Q: What surface does the binder cover? The target is an Agrobacterium protein with a CdiI immunity protein domain: MSNTTIIERIKTTWYDFSVGELALTAFIDNYHRDVDAPEGLPYPLIVEAREIAHELQALVWAIKEDCVVDTLPAFRSLTAWIAKVQALRN

The starting binder is a nanobody: QVQLQESGGGLVQAGGSLRVSCAASGRTSLLLVSAWFRQAPGKEREFLAAMNVLGYTRYGDSVRGRFTISRDYAKNSVDLQLDGLRPEDTAVYYCAAALDNLNPWLERRYDYWGQGTQVTVSS

The predicted pose of the binder on its target:
Amino acid sequence: MSNTTIIERIKTTWYDFSVGELALTAFIDNYHRDVDAPEGLPYPLIVEAREIAHELQALVWAIKEDCVVDTLPAFRSLTAWIAKVQALRN
Amino acid sequence: QVQLQESGGGLVQAGGSLRVSCAASGRTSLLLVSAWFRQAPGKEREFLAAMNVLGYTRYGDSVRGRFTISRDYAKNSVDLQLDGLRPEDTAVYYCAAALDNLNPWLERRYDYWGQGTQVTVSS
């Protein structure tokens, strides 16, 4: 699967989650799958994406276990990552 | 468990403004979306506005441009600023919260509700 197609899918699922058209757990599953096979991205961005995917999964676990958690840092990291990847394509 | 408490309702003249607040307590870290609904006598509950954890907002068509949802992190509350009030805005205003961000305009998606605060707009 090409990097352009993967980037487009990530942006679409992020938008769908952001506007309430996709559940959080579904977004995380899609994101994790997409960043496990990113071809053509610089290695530092792949490492960052996998760290973000791990943080998102930890949030789901904390929510499921009724733990106090701040979700904003992980979502901010994801938004910044998307912007970095988009800048490379331009 | 999550408990929601509305405040800030009252009597206001047409054209006036009012701010209603929703304080949440308990296991609030589970909440992905907070919303405001209202119900006038003899009518179904009407979706007004929602805000999710990302700061994305959604507004009902009848209140677009007049009402503003915001989060007050210092008070741990979700507020609704009501501007340009009209007599037809008279209703009980309800705060709601949910564990998932899916379809935030649908009242059946909300697991937690406050008891409501009365807003009355006179001519």
């Amino acid at each position: 699967m090409s990097n352009t197609t993967i980037i487009e899918r990530i942006k679409t699922t992020w938008y769908d989650f952001s506007v309430g058209e996709l559940a959080l757990t579904a977004f995380i599953d899609n994101y994790h799958r997409d960043v496990d096979a990113p071809e053509g991205l610089p290695y530092p961005l792949i490492v960052e994406a996998r760290e973000i995917a791990h943080e998102l999964q930890a949030l789901v676990w904390a929510i499921k276990e009724d733990c106090v958690v701040d979700t904003l840092p992980a979502f901010r990291s994801l938004t910044a990552w998307i912007a970095k990847v988009q800048a490379l394509r331009n | 468990q999550v408990q929601l408490q509305e405040s800030g309702g009252g009597l206001v003249q047409a054209g006036g403004s009012l701010r209603v607040s929703c304080a949440a307590s308990g296991r609030t870290s589970l909440l992905l979306v907070s919303a405001w609904f209202r119900q006038a006598p003899g009518k179904e509950r009407e979706f007004l506005a929602a805000m999710n954890v990302l700061g994305y907002t959604r507004y009902g068509d009848s209140v677009r441009g007049r009402f503003t949802i915001s989060r007050d992190y210092a008070k741990n509350s979700v507020d609704l600023q009501l501007d340009g009030l009209r007599p037809e805005d008279t209703a009980v205003y309800y705060c709601a919260a949910a564990l998932d961000n899916l379809n935030p305009w649908l009242e059946r998606r909300y697991d937690y509700w406050g008891q409501g605060t009365q807003v009355t707009v006179s001519s």

A: The site spans two stretches of the target. One runs from helical Trp14, Phe17, Ser18 and Val19 through a loop, Gly20 to Ala23, to Leu24. The other runs from helical Ile63 through a loop, Asp66 to Val69, into the helix bearing Thr71, Leu72 and Phe75.

All structures and outcomes here are computed, with no measured affinities behind them. Numbering is sequential along each chain, not an antibody scheme. Mutations are always in the binder, and each design is compared with the parent, the best design so far.

Q: Is R58H/N103Y/P104E predicted to improve, impair or maintain binding?

A: It likely impairs it. Position 58 is in CDR2, and the others are in CDR3. Neither this design nor the start can be placed reliably on the target, so contacts offer no explanation. The start remains the parent.

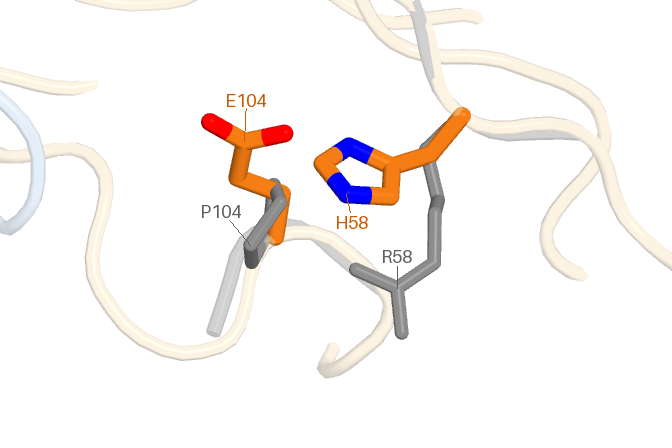
R58H and P104E, with the old binder laid onto the new pose, old side chains gray and new ones orange; target residues, blue in close-ups, are too distant to be drawn here. The close-ups each come from a single predicted structure, whose polar contacts are dashed; some don't hold up in repeat predictions, and the text doesn't count them.

Q: Does L30R/Y56V/L102Y compromise predicted binding relative to the parent?

A: No, it's an improvement, and it becomes the parent. A credible pose now appears. In CDR1, Arg30 lies against the target's Ile63 and forms a salt bridge with its Asp66. In CDR2, Val56 meets the target's Val19, while in CDR3, Tyr102 covers the target's Glu21, Leu22 and Ala23. Charge pairing, a small hydrophobic contact and a broad ring all plausibly help, but their shares can't be separated.

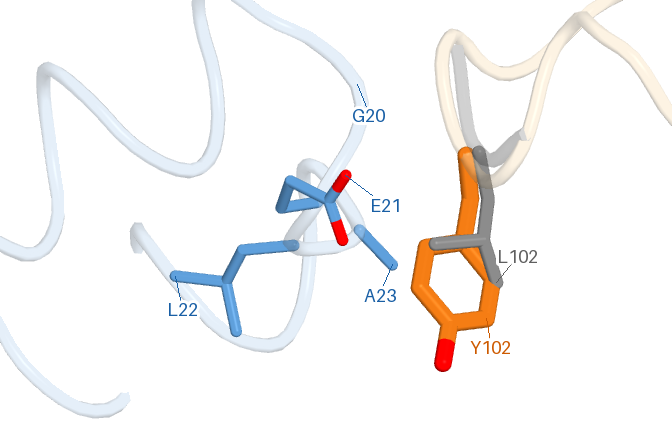
L102Y beside the target's Gly20, Glu21, Leu22 and Ala23.

Q: Would the N103R variant be expected to bind less well than the parent?

A: No, it should bind better, and it is carried forward. Asn103 and Arg103 make the same backbone-to-backbone hydrogen bond with the target's Gly20. That bond doesn't involve the side chain, so the contacts leave the gain unexplained.

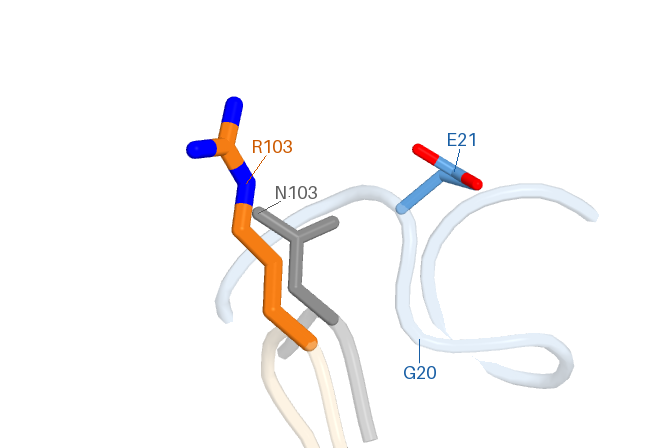
N103R near the target's Gly20 and Glu21.

Q: How does predicted affinity change with S29A/L32W?

A: It falls, and the parent stays. Both positions are in CDR1. Ser29 hydrogen-bonds to the backbone of the target's Val69, whereas alanine only grazes its Val68. Leu32 rests on the target's Thr71; tryptophan also reaches Phe17 and Phe75, but the binder's Val53 loses its contact with Phe75. The large ring may crowd out a neighbour, though neither mutation is tested alone.

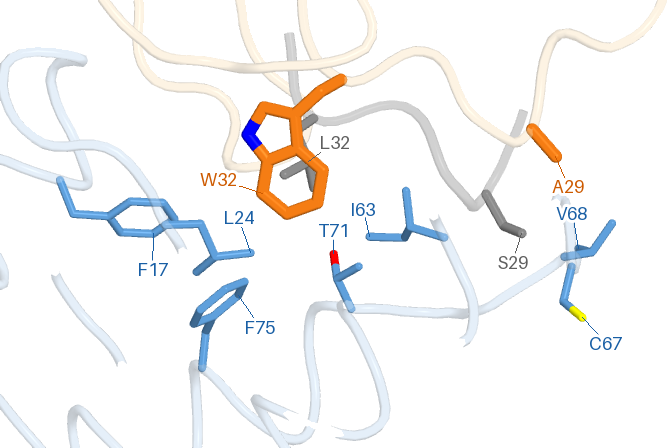
L32W and S29A with target residues including Phe17, Val68, Thr71 and Phe75.

Q: Estimate whether N52H/V56Y/R58E improves, impairs or maintains binding.

A: It likely impairs it, so these CDR2 mutations are dropped. His52 touches the target's Val19 but lacks Asn52's hydrogen bond to the Ser18 backbone. Tyr56 extends from Val19 to Ser18. Glu58 gives up Arg58's hydrogen bond to the Val19 backbone and its salt bridge with the target's Glu21, which an acid would tend to repel. The binder's Leu32 gains contacts while its Leu54, Pro104 and Trp105 lose some. Added bulk seems a poor trade for those polar bonds.

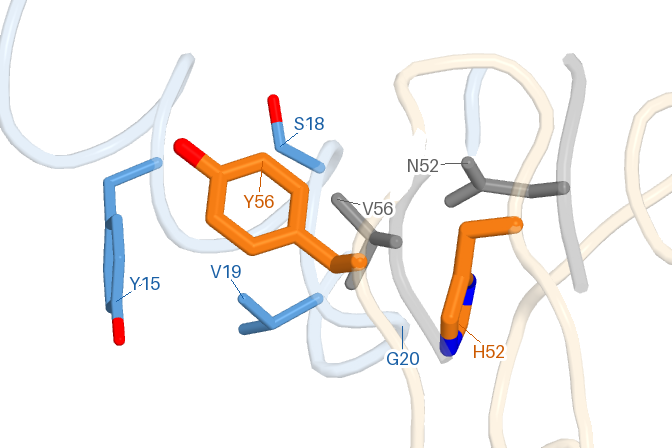
V56Y and N52H beside the target's Tyr15, Ser18, Val19 and Gly20.

Q: Does S29G/R108E compromise binding in the predictions?

A: No, it's an improvement and the new parent. Gly29 gives up serine's hydrogen bond and just brushes the target's Val69 and Thr71, so that bond is apparently dispensable. Position 108, in CDR3, has no lasting target contact with either side chain. Elsewhere, the binder's Arg27 gains contact with the target's Val68 and its Asp100 bonds to the target's Leu24 backbone, while its Pro104 leaves Gly20. Glycine's flexibility may let CDR1 settle differently, but R108E could also contribute.

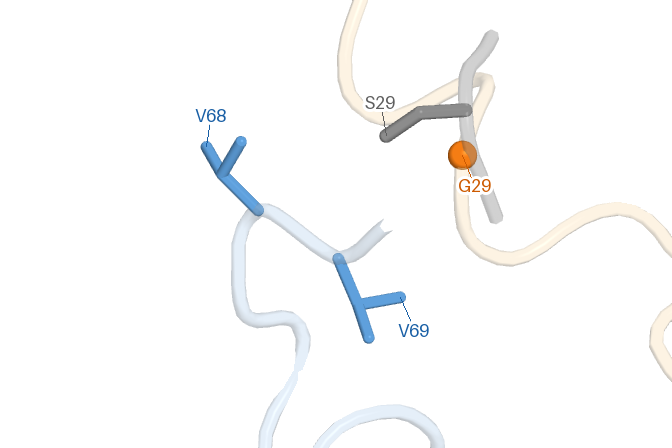
S29G next to the target's Val68 and Val69.

Q: Would D100E/R103E be predicted to bind less well than the parent?

A: No, better, and both CDR3 mutations are kept. Asp100 touches the target's Ala23 and bonds to its Leu24 backbone, while Glu100 holds no consistent contact in this model. Glu103 retains the backbone bond to the target's Gly20 despite the charge reversal. The binder's Leu32 now meets the target's Ile63, and its Pro104 returns to Gly20. The benefit may be indirect, as the mutated residues' own contacts don't explain it.

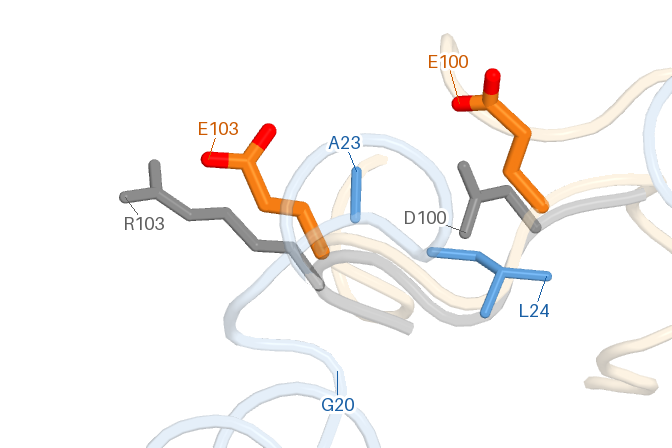
D100E and R103E near the target's Gly20, Ala23 and Leu24.

Q: Describe the change in predicted affinity from R30L/N101L.

A: It falls sharply, and the parent stands. Arg30 lies against the target's Ile63 and Asp66, bonding to the backbone of the first and pairing with the charge of the second. Leu30 merely contacts its Val69. In CDR3, Leu101 still touches the target's Phe17 but cannot make Asn101's hydrogen bond to that backbone. The binder's Arg27 picks up a salt bridge with Asp66, evidently too little to compensate. Both leucines remove polar bonds, so either could be responsible.

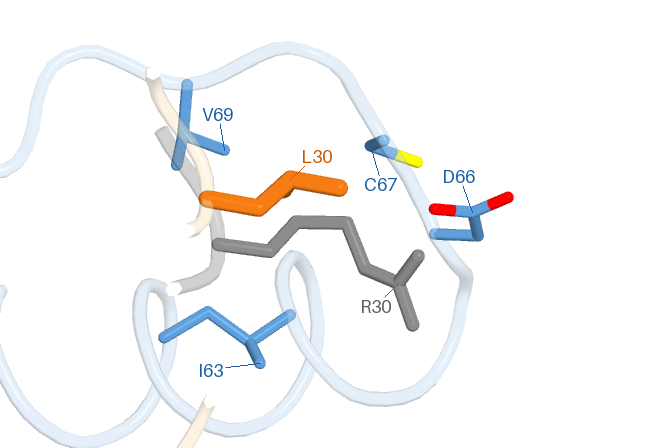
R30L with the target's Ile63, Asp66, Cys67 and Val69.

Q: Is L99F/N101S/Y102W likely to improve, impair or maintain binding?

A: It likely impairs it severely, and these CDR3 mutations are discarded. Leu99 sits against the target's Ile63, which phenylalanine hardly reaches. The shorter Ser101 loses the bond to the target's Phe17 backbone. Trp102 covers the same loop residues as tyrosine, and the binder's Gln1 and Arg27 lose their hold on the target's Asp66. The contacts point more toward positions 99 and 101 than 102, without isolating either.

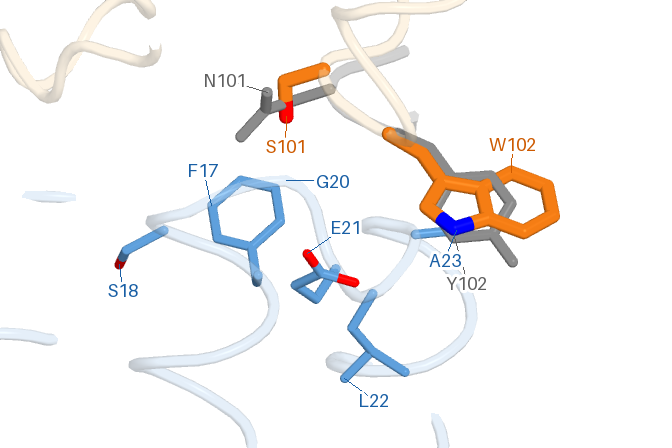
Y102W and N101S along the target's Phe17, Ser18 and Gly20 to Ala23.

Q: Does R30H/Y102D/P104V compromise modelled binding relative to the parent?

A: Yes, badly, and it is rejected. No reliable pose remains, so only the parent's contacts offer clues. Histidine is shorter than Arg30 and mostly neutral, a poor substitute opposite the target's Asp66. Aspartate replaces the Tyr102 ring with a negative charge near the target's Glu21, and valine lacks the rigidity of Pro104, which rests on its Gly20. Any of these could matter.

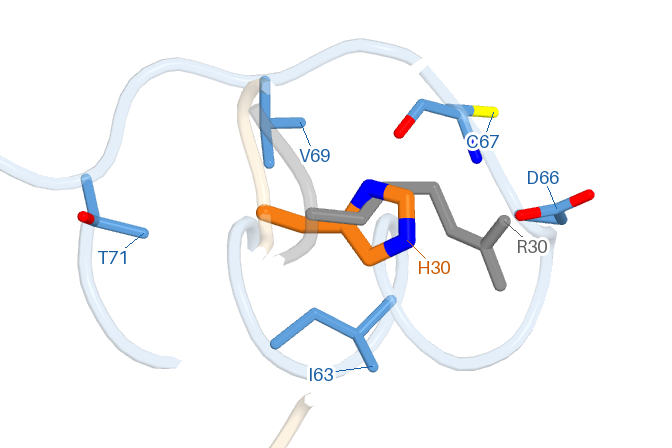
R30H with target residues including Ile63, Asp66 and Val69.

Q: Would the G29F/Y102T/P104I variant be expected to bind less well?

A: Yes, much less well, so the parent is unchanged. Again the binder cannot be placed with confidence. Phenylalanine adds bulk where Gly29 skims the target's Val69 and Thr71. Threonine offers far less surface than Tyr102 for the target's Glu21 to Ala23, and isoleucine removes proline's constraint on CDR3. Both this design and the previous one replace Tyr102 and Pro104, which hints that this part of the loop matters.

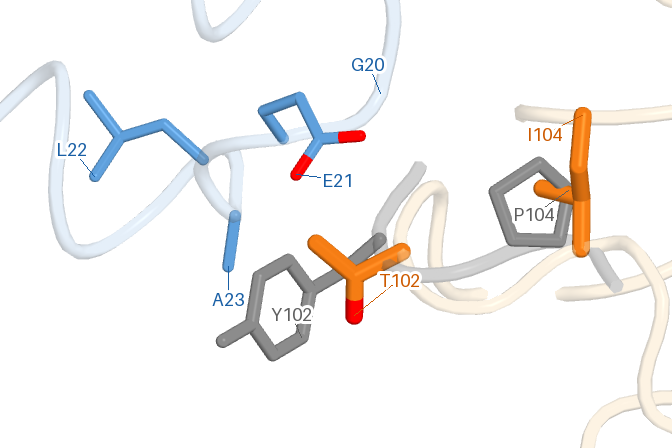
Y102T and P104I by the target's Gly20, Glu21, Leu22 and Ala23.

Q: What happens to predicted affinity with G29R/R30L/V56F?

A: It drops steeply, and none is kept. Arg29, like glycine, only skims the target's Val69 and Thr71. Leu30 keeps contact with the target's Ile63 but loses the backbone bond and the Asp66 salt bridge. Phe56 adds the target's Ser18 to valine's contact with Val19. An arginine one position earlier apparently cannot stand in for Arg30, although the other mutations may share the blame.

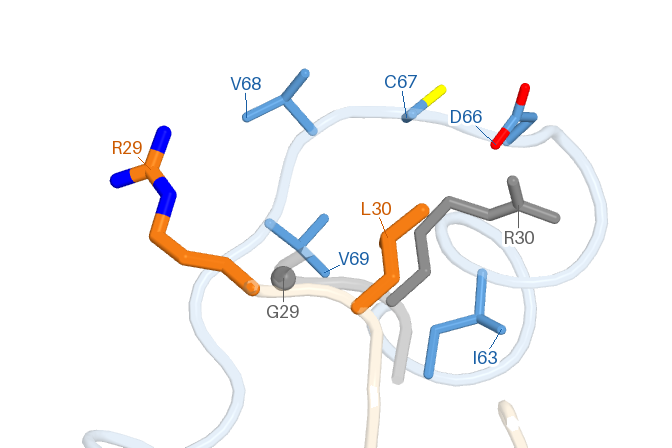
R30L and G29R beside the target's Ile63 and Asp66 to Val69.

Q: Estimate whether R27H improves, impairs or maintains binding.

A: It likely improves it, and this design becomes the parent. In CDR1, Arg27 bonds to the backbone of the target's Asp66 and lies along Asp66, Cys67 and Val68. His27 gives up Cys67 but keeps the rest and adds a hydrogen bond to the Asp66 side chain. This mutation comes alone, so the gain is its own, probably because the compact ring presents a donor at a suitable distance.

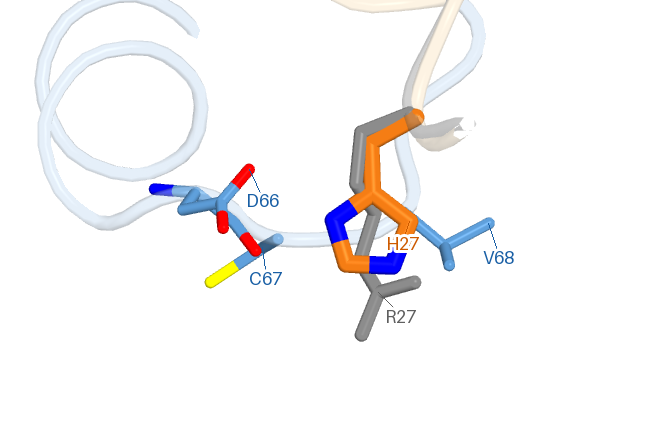
R27H against the target's Asp66, Cys67 and Val68.

Q: Does R30K/V53I/Y102Q compromise predicted binding?

A: Yes, greatly, so the parent stays. Lys30 preserves the salt bridge with the target's Asp66 but loses arginine's contact and backbone bond with Ile63. In CDR2, Ile53 touches the target's Leu72 and Phe75 just as valine does. Gln102 reaches only the target's Ala23, leaving Glu21 and Leu22. New bonds from the binder's Gly29 to the target's Thr71 don't make up for this. Charge alone may be insufficient at 30, or losing the ring at 102 may dominate.

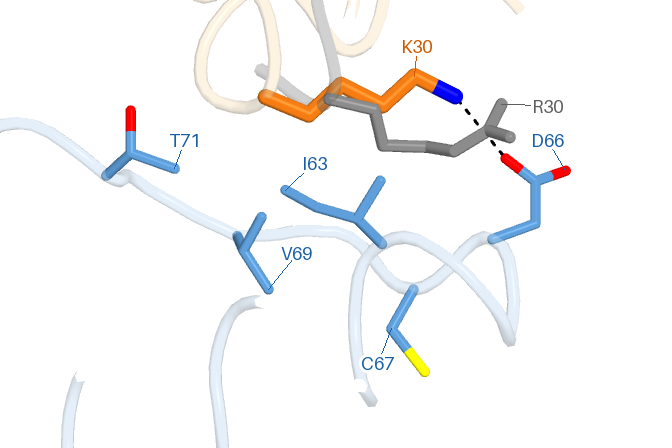
R30K with target residues including Ile63, Asp66 and Thr71.

Q: Would N52L/L54W/R58N be predicted to bind less well than the parent?

A: Yes, far less well, and these CDR2 mutations are dropped. The model finds no dependable pose. In the parent, Leu54 nestles among the target's Trp14, Phe17, Ser18 and Phe75, where tryptophan may be too large. Leucine cannot supply Asn52's hydrogen bond to the target's Ser18 backbone, nor asparagine Arg58's salt bridge with its Glu21. Which change matters most is unresolved.

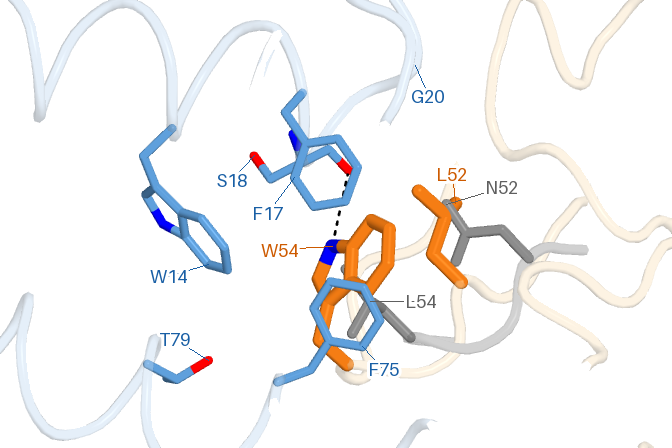
L54W and N52L with target residues including Trp14, Phe17, Ser18 and Phe75.

Q: Describe the change in predicted affinity from N101D.

A: It falls sharply, and the parent is retained. Asp101 loses the bond to the target's Phe17 backbone and makes only glancing contacts nearby. The binder's Leu54, Val56 and Arg58 also lose contacts, including the salt bridge with the target's Glu21. Aspartate has nearly asparagine's shape but is charged and lacks its amide donor. That suggests a well-placed donor is needed, consistent with leucine and the shorter serine also losing this bond.

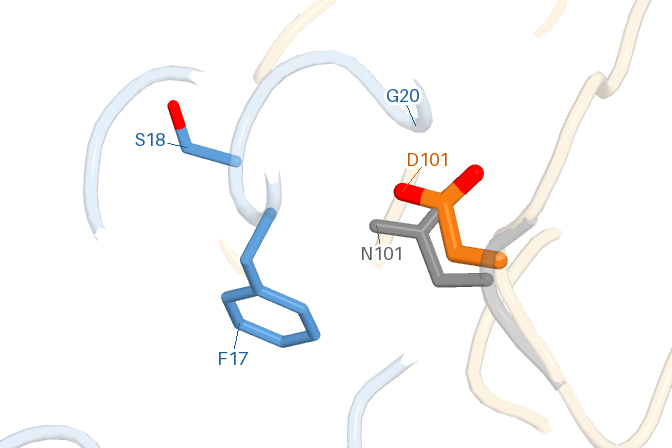
N101D beside the target's Phe17, Ser18 and Gly20.

Q: Which design is best overall?

A: The one completed by R27H, predicted to bind far better than the start, with a confidently modelled interface. It carries R27H/S29G/L30R/Y56V/D100E/L102Y/N103E/R108E: QVQLQESGGGLVQAGGSLRVSCAASGHTGRLLVSAWFRQAPGKEREFLAAMNVLGVTRYGDSVRGRFTISRDYAKNSVDLQLDGLRPEDTAVYYCAAALENYEPWLEERYDYWGQGTQVTVSS

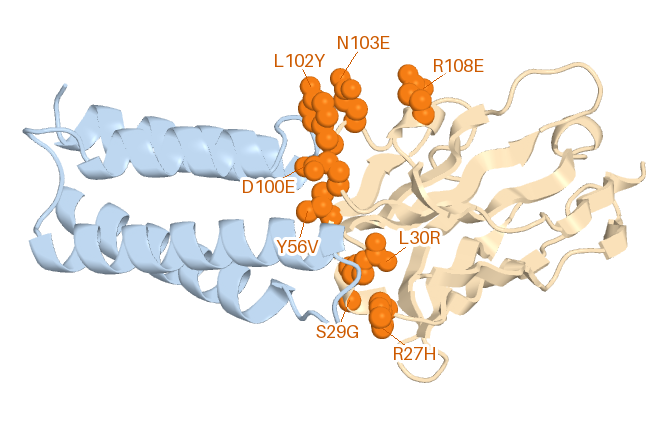
The whole final complex, with the target pale blue, the binder pale orange and side chains that differ from the start as orange spheres.

Q: What does this target want from a binder?

A: The predictions favor polar partners around the target's Asp66: the binder's His27 and Arg30, helped by the backbone of framework Gln1. Arg30 also joins the binder's Leu99 against the target's Ile63. The target's Trp14, Phe17, Val19, Leu72 and Phe75 are covered by modest aliphatic side chains, the binder's Val53, Leu54 and Val56.

Exposed target backbone takes hydrogen bonds: Phe17 from Asn101, Ser18 from Asn52, Gly20 from the backbone of Glu103 and, in the final model, Leu24 from Glu100. Along the target's Gly20 to Ala23 loop, the binder offers the rings of Tyr102, Pro104 and Trp105, with Arg58 countering Glu21.

The clearest thing to avoid is aspartate in place of Asn101. The predictions also disfavor replacing Arg30 or Arg58, shrinking Tyr102, removing Pro104 and adding bulky aromatics at 32, 54, 56 or 99, though that evidence comes from combined mutations.